# Minibinder substitutions against a Virgibacillus CopG domain protein

The target is the ribbon-helix-helix protein CopG domain-containing protein from Virgibacillus.

Target sequence: MEIKIRDVDPTIVKRIDQNAKDKGLSRNAYLKQQLESFAIINGVKNDRVWFEEVLRQVREVLESNYYRLEQLEKQHERVLFLLSLITNVDMEDVHAFLGRQ

Starting minibinder: SKLKKEAISEAEEMKEQTIEQYKEAQYLFKFLENIPDKILSDDDDDDDDDDDDDDEIIELIELVKKLIEQMMRRLRTYIYEFSQILFLLKILKN

Structure prediction before any mutation:
């Protein structure tokens, strides 16, 4: 069965062609996949899949940020050690002076 | 001294990195706050067998938000401590 769509903005068509090329698909194959996602697959399932992909990406960014935070904590200790050397004050006293629990 | 200048440069760099990391965390938190409202606006179909799955996703979002809040609190503490270190280092005599 064939579907024809008329009067599509050339800018939108260009974007569709770029998206298809990025996936290694022809325009028709790409559009067919999008139509199946839109019309044939349950809208609740599509929202869930999209949502799970978003959460997966957020999880990866969060894990990267926690790794960076861990590195920051190590560098903070190094800076405190430099301060200890400059002031000739023990690390225990440096920690007490700058930050209380 | 040379150690003092090194410590100031490193503390300034780390403070800037900490502020940037805080802004990224804040952006992620705000992004997650908007997701549940979007899902709730589409739930008028009464054939939902997936209610338990929706609750799990909402709970996961809230867990991630809590982890981000913990990270933001720790980052704020480091921003403050680097600021204190810089103040002390800069008032020390050349």
């Amino acid at each position: 069965m064939e579907i024809k769509i008329r009067d599509v903005d050339p800018t939108i068509v260009k974007r569709i062609d770029q998206n298809a090329k990025d996936k290694g698909l022809s325009r028709n194959a790409y559009l067919k996949q999008q139509l199946e996602s839109f019309a044939i697959i349950n809208g609740v399932k599509n929202d869930r899949v999209w949502f799970e992909e978003v959460l997966r990406q957020v999880r990866e960014v969060l894990e990267s940020n926690y790794y960076r935070l861990e590195q920051l904590e190590k560098q903070h200790e190094r800076v405190l050690f430099l301060l200890s050397l400059i002031t000739n004050v023990d690390m225990e006293d440096v920690h007490a002076f700058l930050g209380r629990q | 001294s040379k150690l003092k200048k090194e410590a100031i440069s490193e503390a300034e760099e780390m403070k800037e990195q900490t502020i940037e990391q805080y802004k990224e965390a804040q952006y992620l938190f705000k992004f997650l706050e908007n997701i549940p409202d979007k899902i709730l606006s589409d739930d008028d179909d009464d054939d939902d067998d997936d209610d338990d799955d929706d609750d799990e996703i909402i709970e996961l979002i809230e867990l991630v938000k809590k982890l981000i809040e913990q990270m933001m609190r720790r980052l704020r503490t480091y921003i403050y401590e680097f600021s204190q270190i810089l103040f002390l280092l800069k008032i020390l005599k050349n």

All structures and outcomes here are computed predictions, with no measured affinities behind them.

## Trial 1: Gln21Leu, Lys38Trp

Gln21Leu with Lys38Trp, both in the binder's first helix, scores above the starting design. Gln21 hydrogen-bonds to the backbone of target Asn65 and rests against Arg68. Leucine gives up that bond but packs against target Asn65, Arg68 and Leu69, plausibly a better use of a partly nonpolar surface. Lys38 has no lasting contact, whereas tryptophan hydrogen-bonds to target Gln34. Either change could be responsible, and both carry forward.

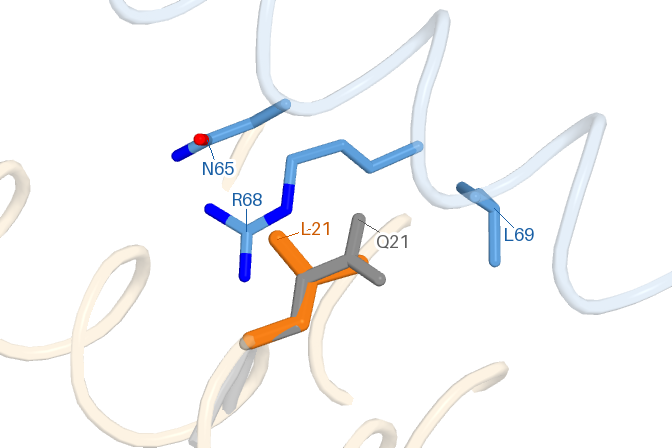
Gln21Leu beside target Asn65, Arg68 and Leu69, with the old side chain overlaid in gray, the new one in orange and target residues in blue. Only one of the repeated predictions is pictured each time, with dashes for its possible hydrogen bonds; the text counts only contacts that most of the models share.

## Trial 2: Leu67Asn, Met71Asn, Glu81Gln

Leu67Asn, Met71Asn and Glu81Gln, all in the second helix, are together predicted to be damaging. Position 67 loses its backbone hydrogen bond to target Tyr66. Met71 lies against target Asn65 and Tyr66, while the shorter asparagine only grazes that area. Gln81 keeps the hydrogen bond to target His76, so the likelier cause is weakened packing around Tyr66. None is kept.

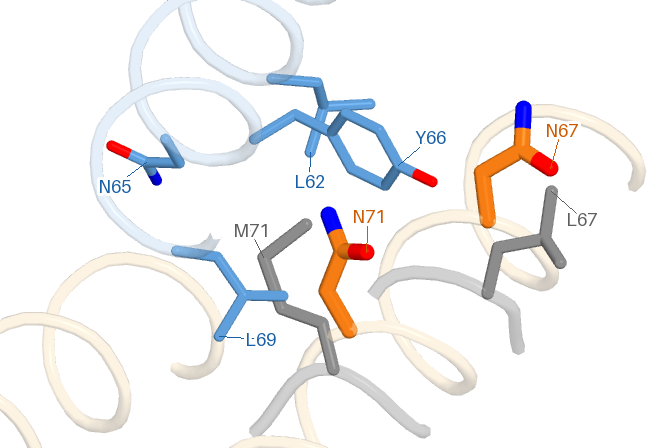
Met71Asn and Leu67Asn with target Leu62, Asn65, Tyr66 and Leu69.

## Trial 3: Met14Thr, Glu24Gln

Met14Thr with Glu24Gln scores level with the best design so far. Threonine meets target Gln75, as methionine does. Gln24 forfeits the salt bridge to target Arg68, which suggests that this charge pair is dispensable here. The pair is not adopted.

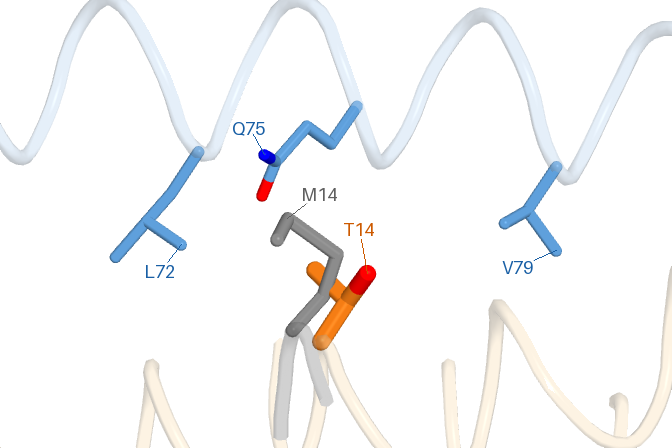
Met14Thr near target Leu72, Gln75 and Val79.

## Trial 4: Asn34Tyr, Ile57Thr, Ile68Phe, Met71His

Combining Asn34Tyr, Ile57Thr, Ile68Phe and Met71His brings a large predicted loss. The complex cannot be placed reliably, so the new contacts are unknown. Beforehand, binder Asn34 makes a backbone hydrogen bond to target Ser37, Ile57 sits against target Phe51, Ile68 brushes target Leu62, and Met71 covers target Asn65 and Tyr66. More polar side chains at 57 and 71 may spoil that packing, but no single cause can be identified. The set is discarded.

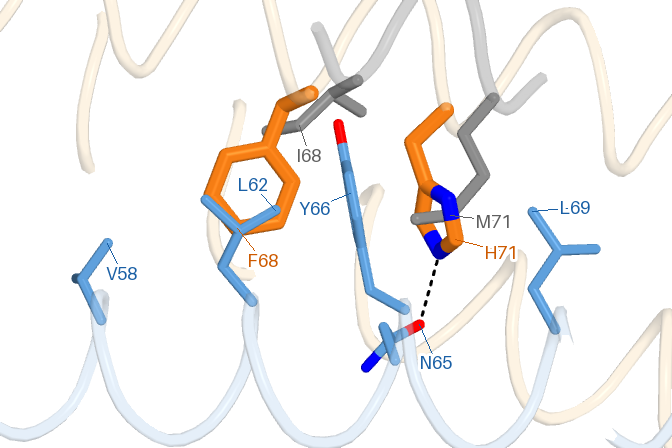
Met71His and Ile68Phe with target Val58, Leu62, Asn65, Tyr66 and Leu69.

## Trial 5: Met14Thr, Asp54Tyr, Val64Leu, Ile85Val

Predicted affinity rises with Met14Thr, Asp54Tyr, Val64Leu and Ile85Val. In the second helix, Val64 hardly reaches target Val58 and Leu62, while the longer leucine packs against target Arg59, whose side chain has a nonpolar stem. Val85 keeps target Leu98 and trades Val79 and Leu80 for Leu83, and binder Ala11 now meets target Val79.

Thr14 loosens the contact with target Gln75, and Tyr54 only skims target Asn46 where aspartate had no stable partner. A better fit at 64 and 85 is thus a reasonable inference, though neither is tested alone. All four carry forward.

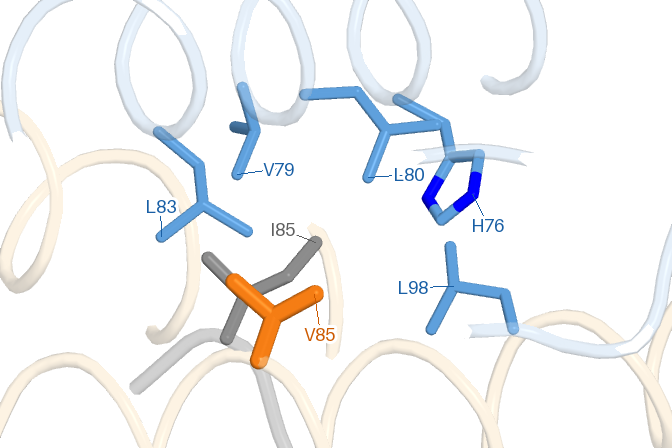
Ile85Val among target His76, Val79, Leu80, Leu83 and Leu98.

## Trial 6: Glu10Pro, Leu21Ala, Met71Leu

Glu10Pro, Leu21Ala and Met71Leu score far below the best design so far. Proline removes the salt bridge to target Arg78 and may distort the first helix, and binder Glu6 also loses its bridge to that arginine. Leu21 spans target Asn65, Arg68, Leu69 and Leu72, but alanine reaches only Arg68. Leu71 still packs against target Asn65 and Tyr66 and adds Leu69, though without the backbone hydrogen bond. The first-helix changes look the more costly, and all three are dropped.

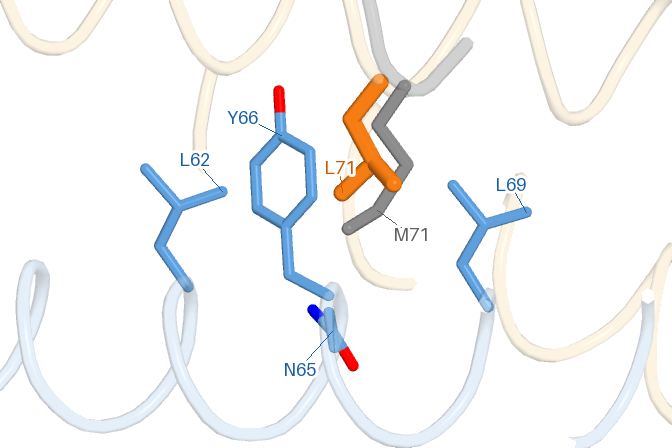
Met71Leu beside target Leu62, Asn65, Tyr66 and Leu69.

## Trial 7: Glu6Asp, Trp38Gln, Leu64Arg, Tyr78Asn

Glu6Asp, Trp38Gln, Leu64Arg and Tyr78Asn are predicted to be tolerated, with no net change. Asp6 loses the salt bridge to target Arg78, and position 38 remains marginal. Asn78 keeps the hydrogen bond to target Glu73 but sheds tyrosine's packing on Leu69, Glu73 and His76. Arg64 puts a positive charge near target Arg59, yet extends the packing to Val58 and Leu62, which may offset the losses. The set is not retained.

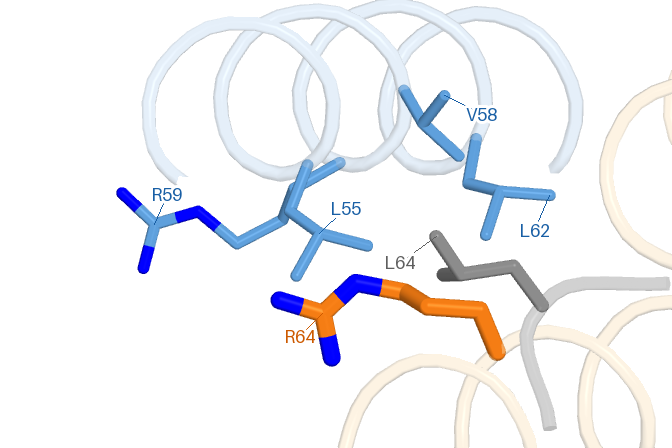
Leu64Arg with target Leu55, Val58, Arg59 and Leu62.

## Trial 8: Met71Asn, Phe87Lys

With Met71Asn and Phe87Lys, predicted affinity falls sharply. Asn71 still touches target Tyr66 but loses Asn65, and the backbone hydrogen bonds from binder positions 67 and 71 to Tyr66 disappear. Neither residue at 87 contacts the target consistently. As in trial 2, a short polar side chain seems a poor fit at 71, although Lys87 could act through the binder's own fold. Neither is kept.

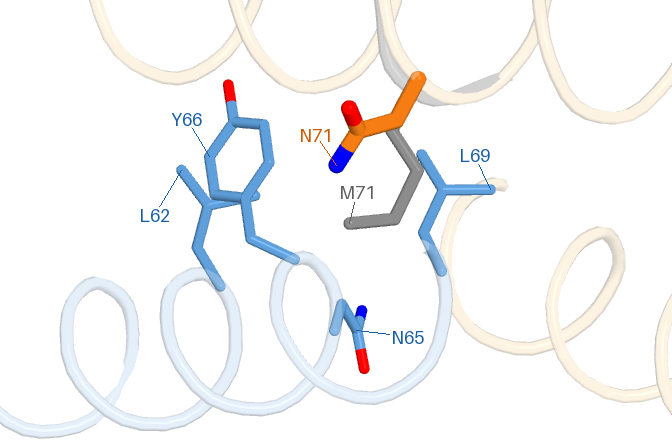
Met71Asn facing target Leu62, Asn65, Tyr66 and Leu69.

## Trial 9: Leu60Val, Met71Phe, Phe82Pro

Leu60Val, Met71Phe and Phe82Pro leave predicted affinity about unchanged. Val60 preserves the contact with target Leu55. Phe71 lacks methionine's backbone hydrogen bond but covers target Asn65, Tyr66 and Leu69, suggesting that another large nonpolar residue can serve here. Pro82 holds target His76 and loses Val79. Proline usually strains a helix, and the contacts do not explain why it passes here. The best design so far stands.

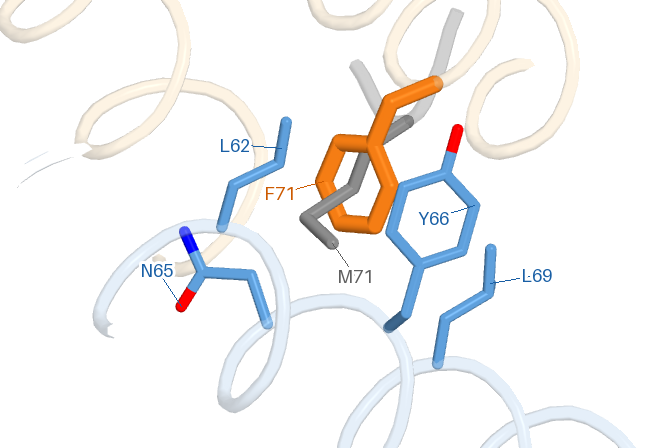
Met71Phe against target Leu62, Asn65, Tyr66 and Leu69.

## Trial 10: Asp53Arg, Glu56Gln, Ile68Arg

A predicted loss follows Asp53Arg, Glu56Gln and Ile68Arg. At the start of the second helix, binder Asp53 and Glu56 both form salt bridges with target Arg48, and reversing one charge while neutralizing the other removes both. Arg68 also makes only glancing contact with target Leu62, where isoleucine packs. Losing the acidic partners of Arg48 is a plausible cause. These substitutions are set aside.

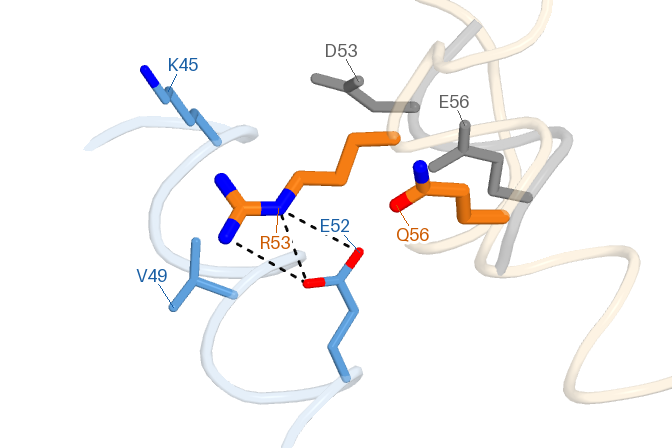
Asp53Arg and Glu56Gln near target Lys45, Val49 and Glu52, with the old binder overlaid on the new pose.

## Trial 11: Leu21Ile, Glu81Met

Leu21Ile with Glu81Met is predicted to be strongly damaging. Isoleucine, which branches nearer the backbone than leucine, retains target Asn65 and Arg68 but misses Leu69 and Leu72. Met81 still lies against target His76, without glutamate's hydrogen bond to it or salt bridge to target Arg100. Lost nonpolar reach at 21, lost polar contacts at 81, or both could account for the result. Neither carries forward.

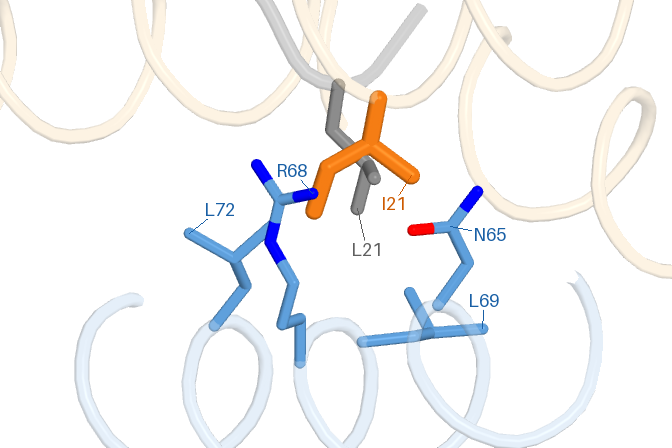
Leu21Ile with target Asn65, Arg68, Leu69 and Leu72.

## Trial 12: Trp38Met, Ile68Asn, Glu81Gln

Trp38Met, Ile68Asn and Glu81Gln give a predicted gain. Trp38 by now only brushes the target, whereas flexible methionine settles against target Trp50 and Phe51, an aromatic surface well suited to it. Asn68 maintains the contact with target Leu62. Gln81 gives up the salt bridge to target Arg100, but keeps the His76 hydrogen bond and adds packing on Leu98.

Binder Leu28 and Leu64 also gain target Val58, while binder Leu40 and Ile61 lose target Phe51. Met38 offers the most visible improvement in fit, but its share cannot be separated from the others. All three are adopted.

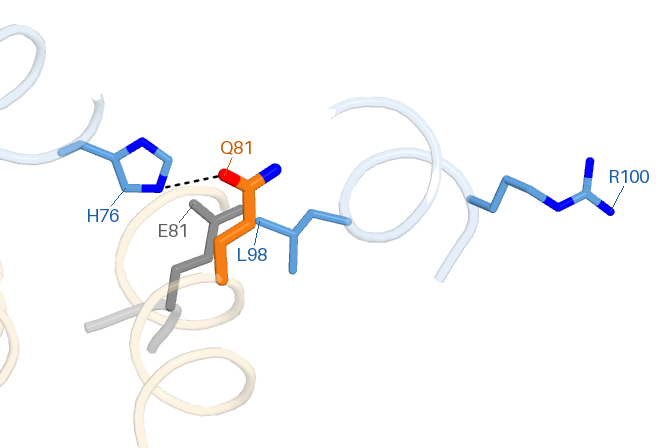
Glu81Gln beside target His76, Leu98 and Arg100.

## Trial 13: Glu10Lys, Ala11Ile, Lys23Arg, Gln84Thr

Glu10Lys, Ala11Ile, Lys23Arg and Gln84Thr score below the best design so far. Lys10 loses the salt bridge and packing with target Arg78, as might be expected of a like charge. Ile11, despite its size, makes less contact with target Val79 than alanine. Position 23 contributes little either way, and Thr84 keeps target Leu98. The changes at 10 and 11 are the likelier causes, and the set is dropped.

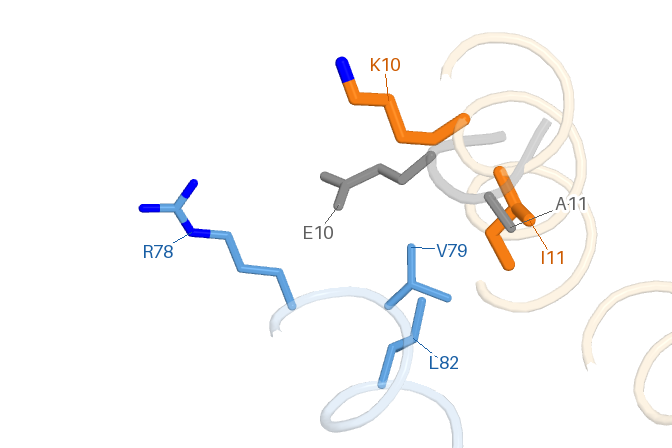
Glu10Lys and Ala11Ile near target Arg78, Val79 and Leu82.

## Trial 14: Thr18Ile, Leu88Ile

Thr18Ile and Leu88Ile produce neither a predicted gain nor a loss. Ile18 firms up threonine's faint contact with target Leu72, and Ile88 meets target Phe97 as leucine does. Binder Gln17 and Leu21 already cover Leu72, so more packing there may be redundant. The pair is not kept.

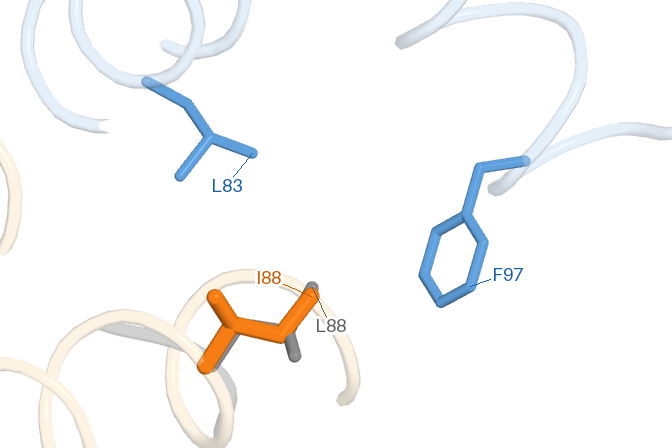
Leu88Ile with target Leu83 and Phe97.

## Trial 15: Gln17Met, Leu60Lys

Gln17Met with Leu60Lys is predicted to be neutral. Both residues at 17 rest on target Leu72. Lys60 preserves the packing on target Leu55, presumably through its nonpolar stem, and adds a salt bridge to target Glu52. That bridge brings no net benefit, perhaps because it is exposed to water. The best design so far is unchanged.

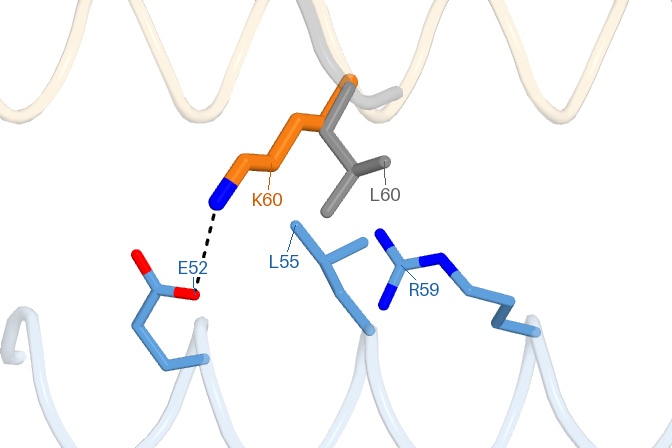
Leu60Lys beside target Glu52, Leu55 and Arg59.

## Trial 16: Lys4Leu, Asp50Glu

Lys4Leu and Asp50Glu score about the same as the best design so far. Near the binder's N-terminus, Leu4 packs against target Ile86, which lysine scarcely reaches. Position 50, in the acidic loop, stays clear of the target. Lost contacts with target His76, Phe97 and Leu98 elsewhere may cancel any benefit. Neither substitution is kept.

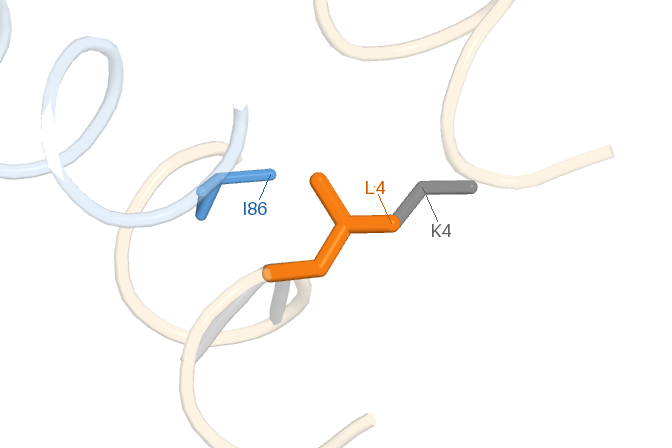
Lys4Leu next to target Ile86.

## Final design

The best design overall comes from trial 12 and scores far above the start, with a confidently predicted interface. It carries Met14Thr, Gln21Leu, Lys38Met, Asp54Tyr, Val64Leu, Ile68Asn, Glu81Gln and Ile85Val.

Final sequence: SKLKKEAISEAEETKEQTIELYKEAQYLFKFLENIPDMILSDDDDDDDDDDDDYDEIIELIELLKKLNEQMMRRLRTYIYQFSQVLFLLKILKN

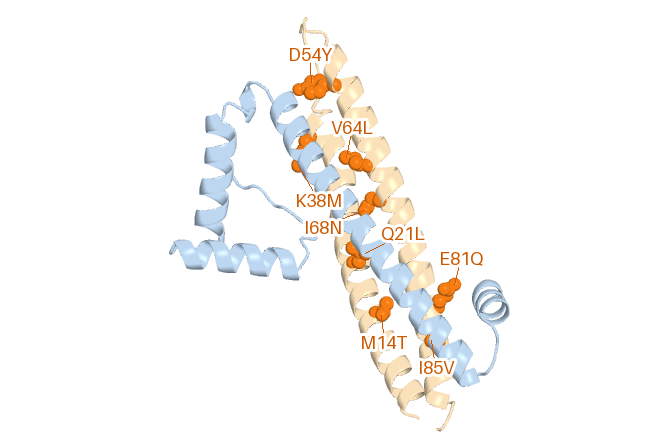
The final complex, with the target in pale blue, the binder in pale orange and side chains that differ from the start as orange spheres.

## What this target wants from a binder

The predictions favor two helices that cover the target's long, largely nonpolar helical face. Because substitutions come in groups, the preferences at individual positions are inferences.

In the middle, the models favor leucine at binder position 21, reaching target Leu69 and Leu72, and a large nonpolar residue at 71, such as methionine or phenylalanine, against target Asn65 and Tyr66. Toward one end, binder Phe31, Ile35, Met38, Ile39 and Leu64 cover target Trp50, Phe51, Val54 and Val58. Toward the other, binder Ala11, Val85, Leu88 and Leu89 meet target Val79, Leu83, Phe97 and Leu98.

The favored polar contacts are an acid at binder position 10 for target Arg78, acidic residues around 53 for target Arg48, and glutamine or glutamate at 81 to hydrogen-bond with target His76. Positions 60 and 64 appear to accept long charged side chains that preserve packing.

The predictions argue against alanine or isoleucine at 21, asparagine or histidine at 71, and positive charges at 10 or 53. Proline at 10, phenylalanine or arginine at 68 and methionine at 81 also appear only in lower-scoring designs. Extra contacts at 4, 18 or 60 bring no predicted gain in the combinations tried.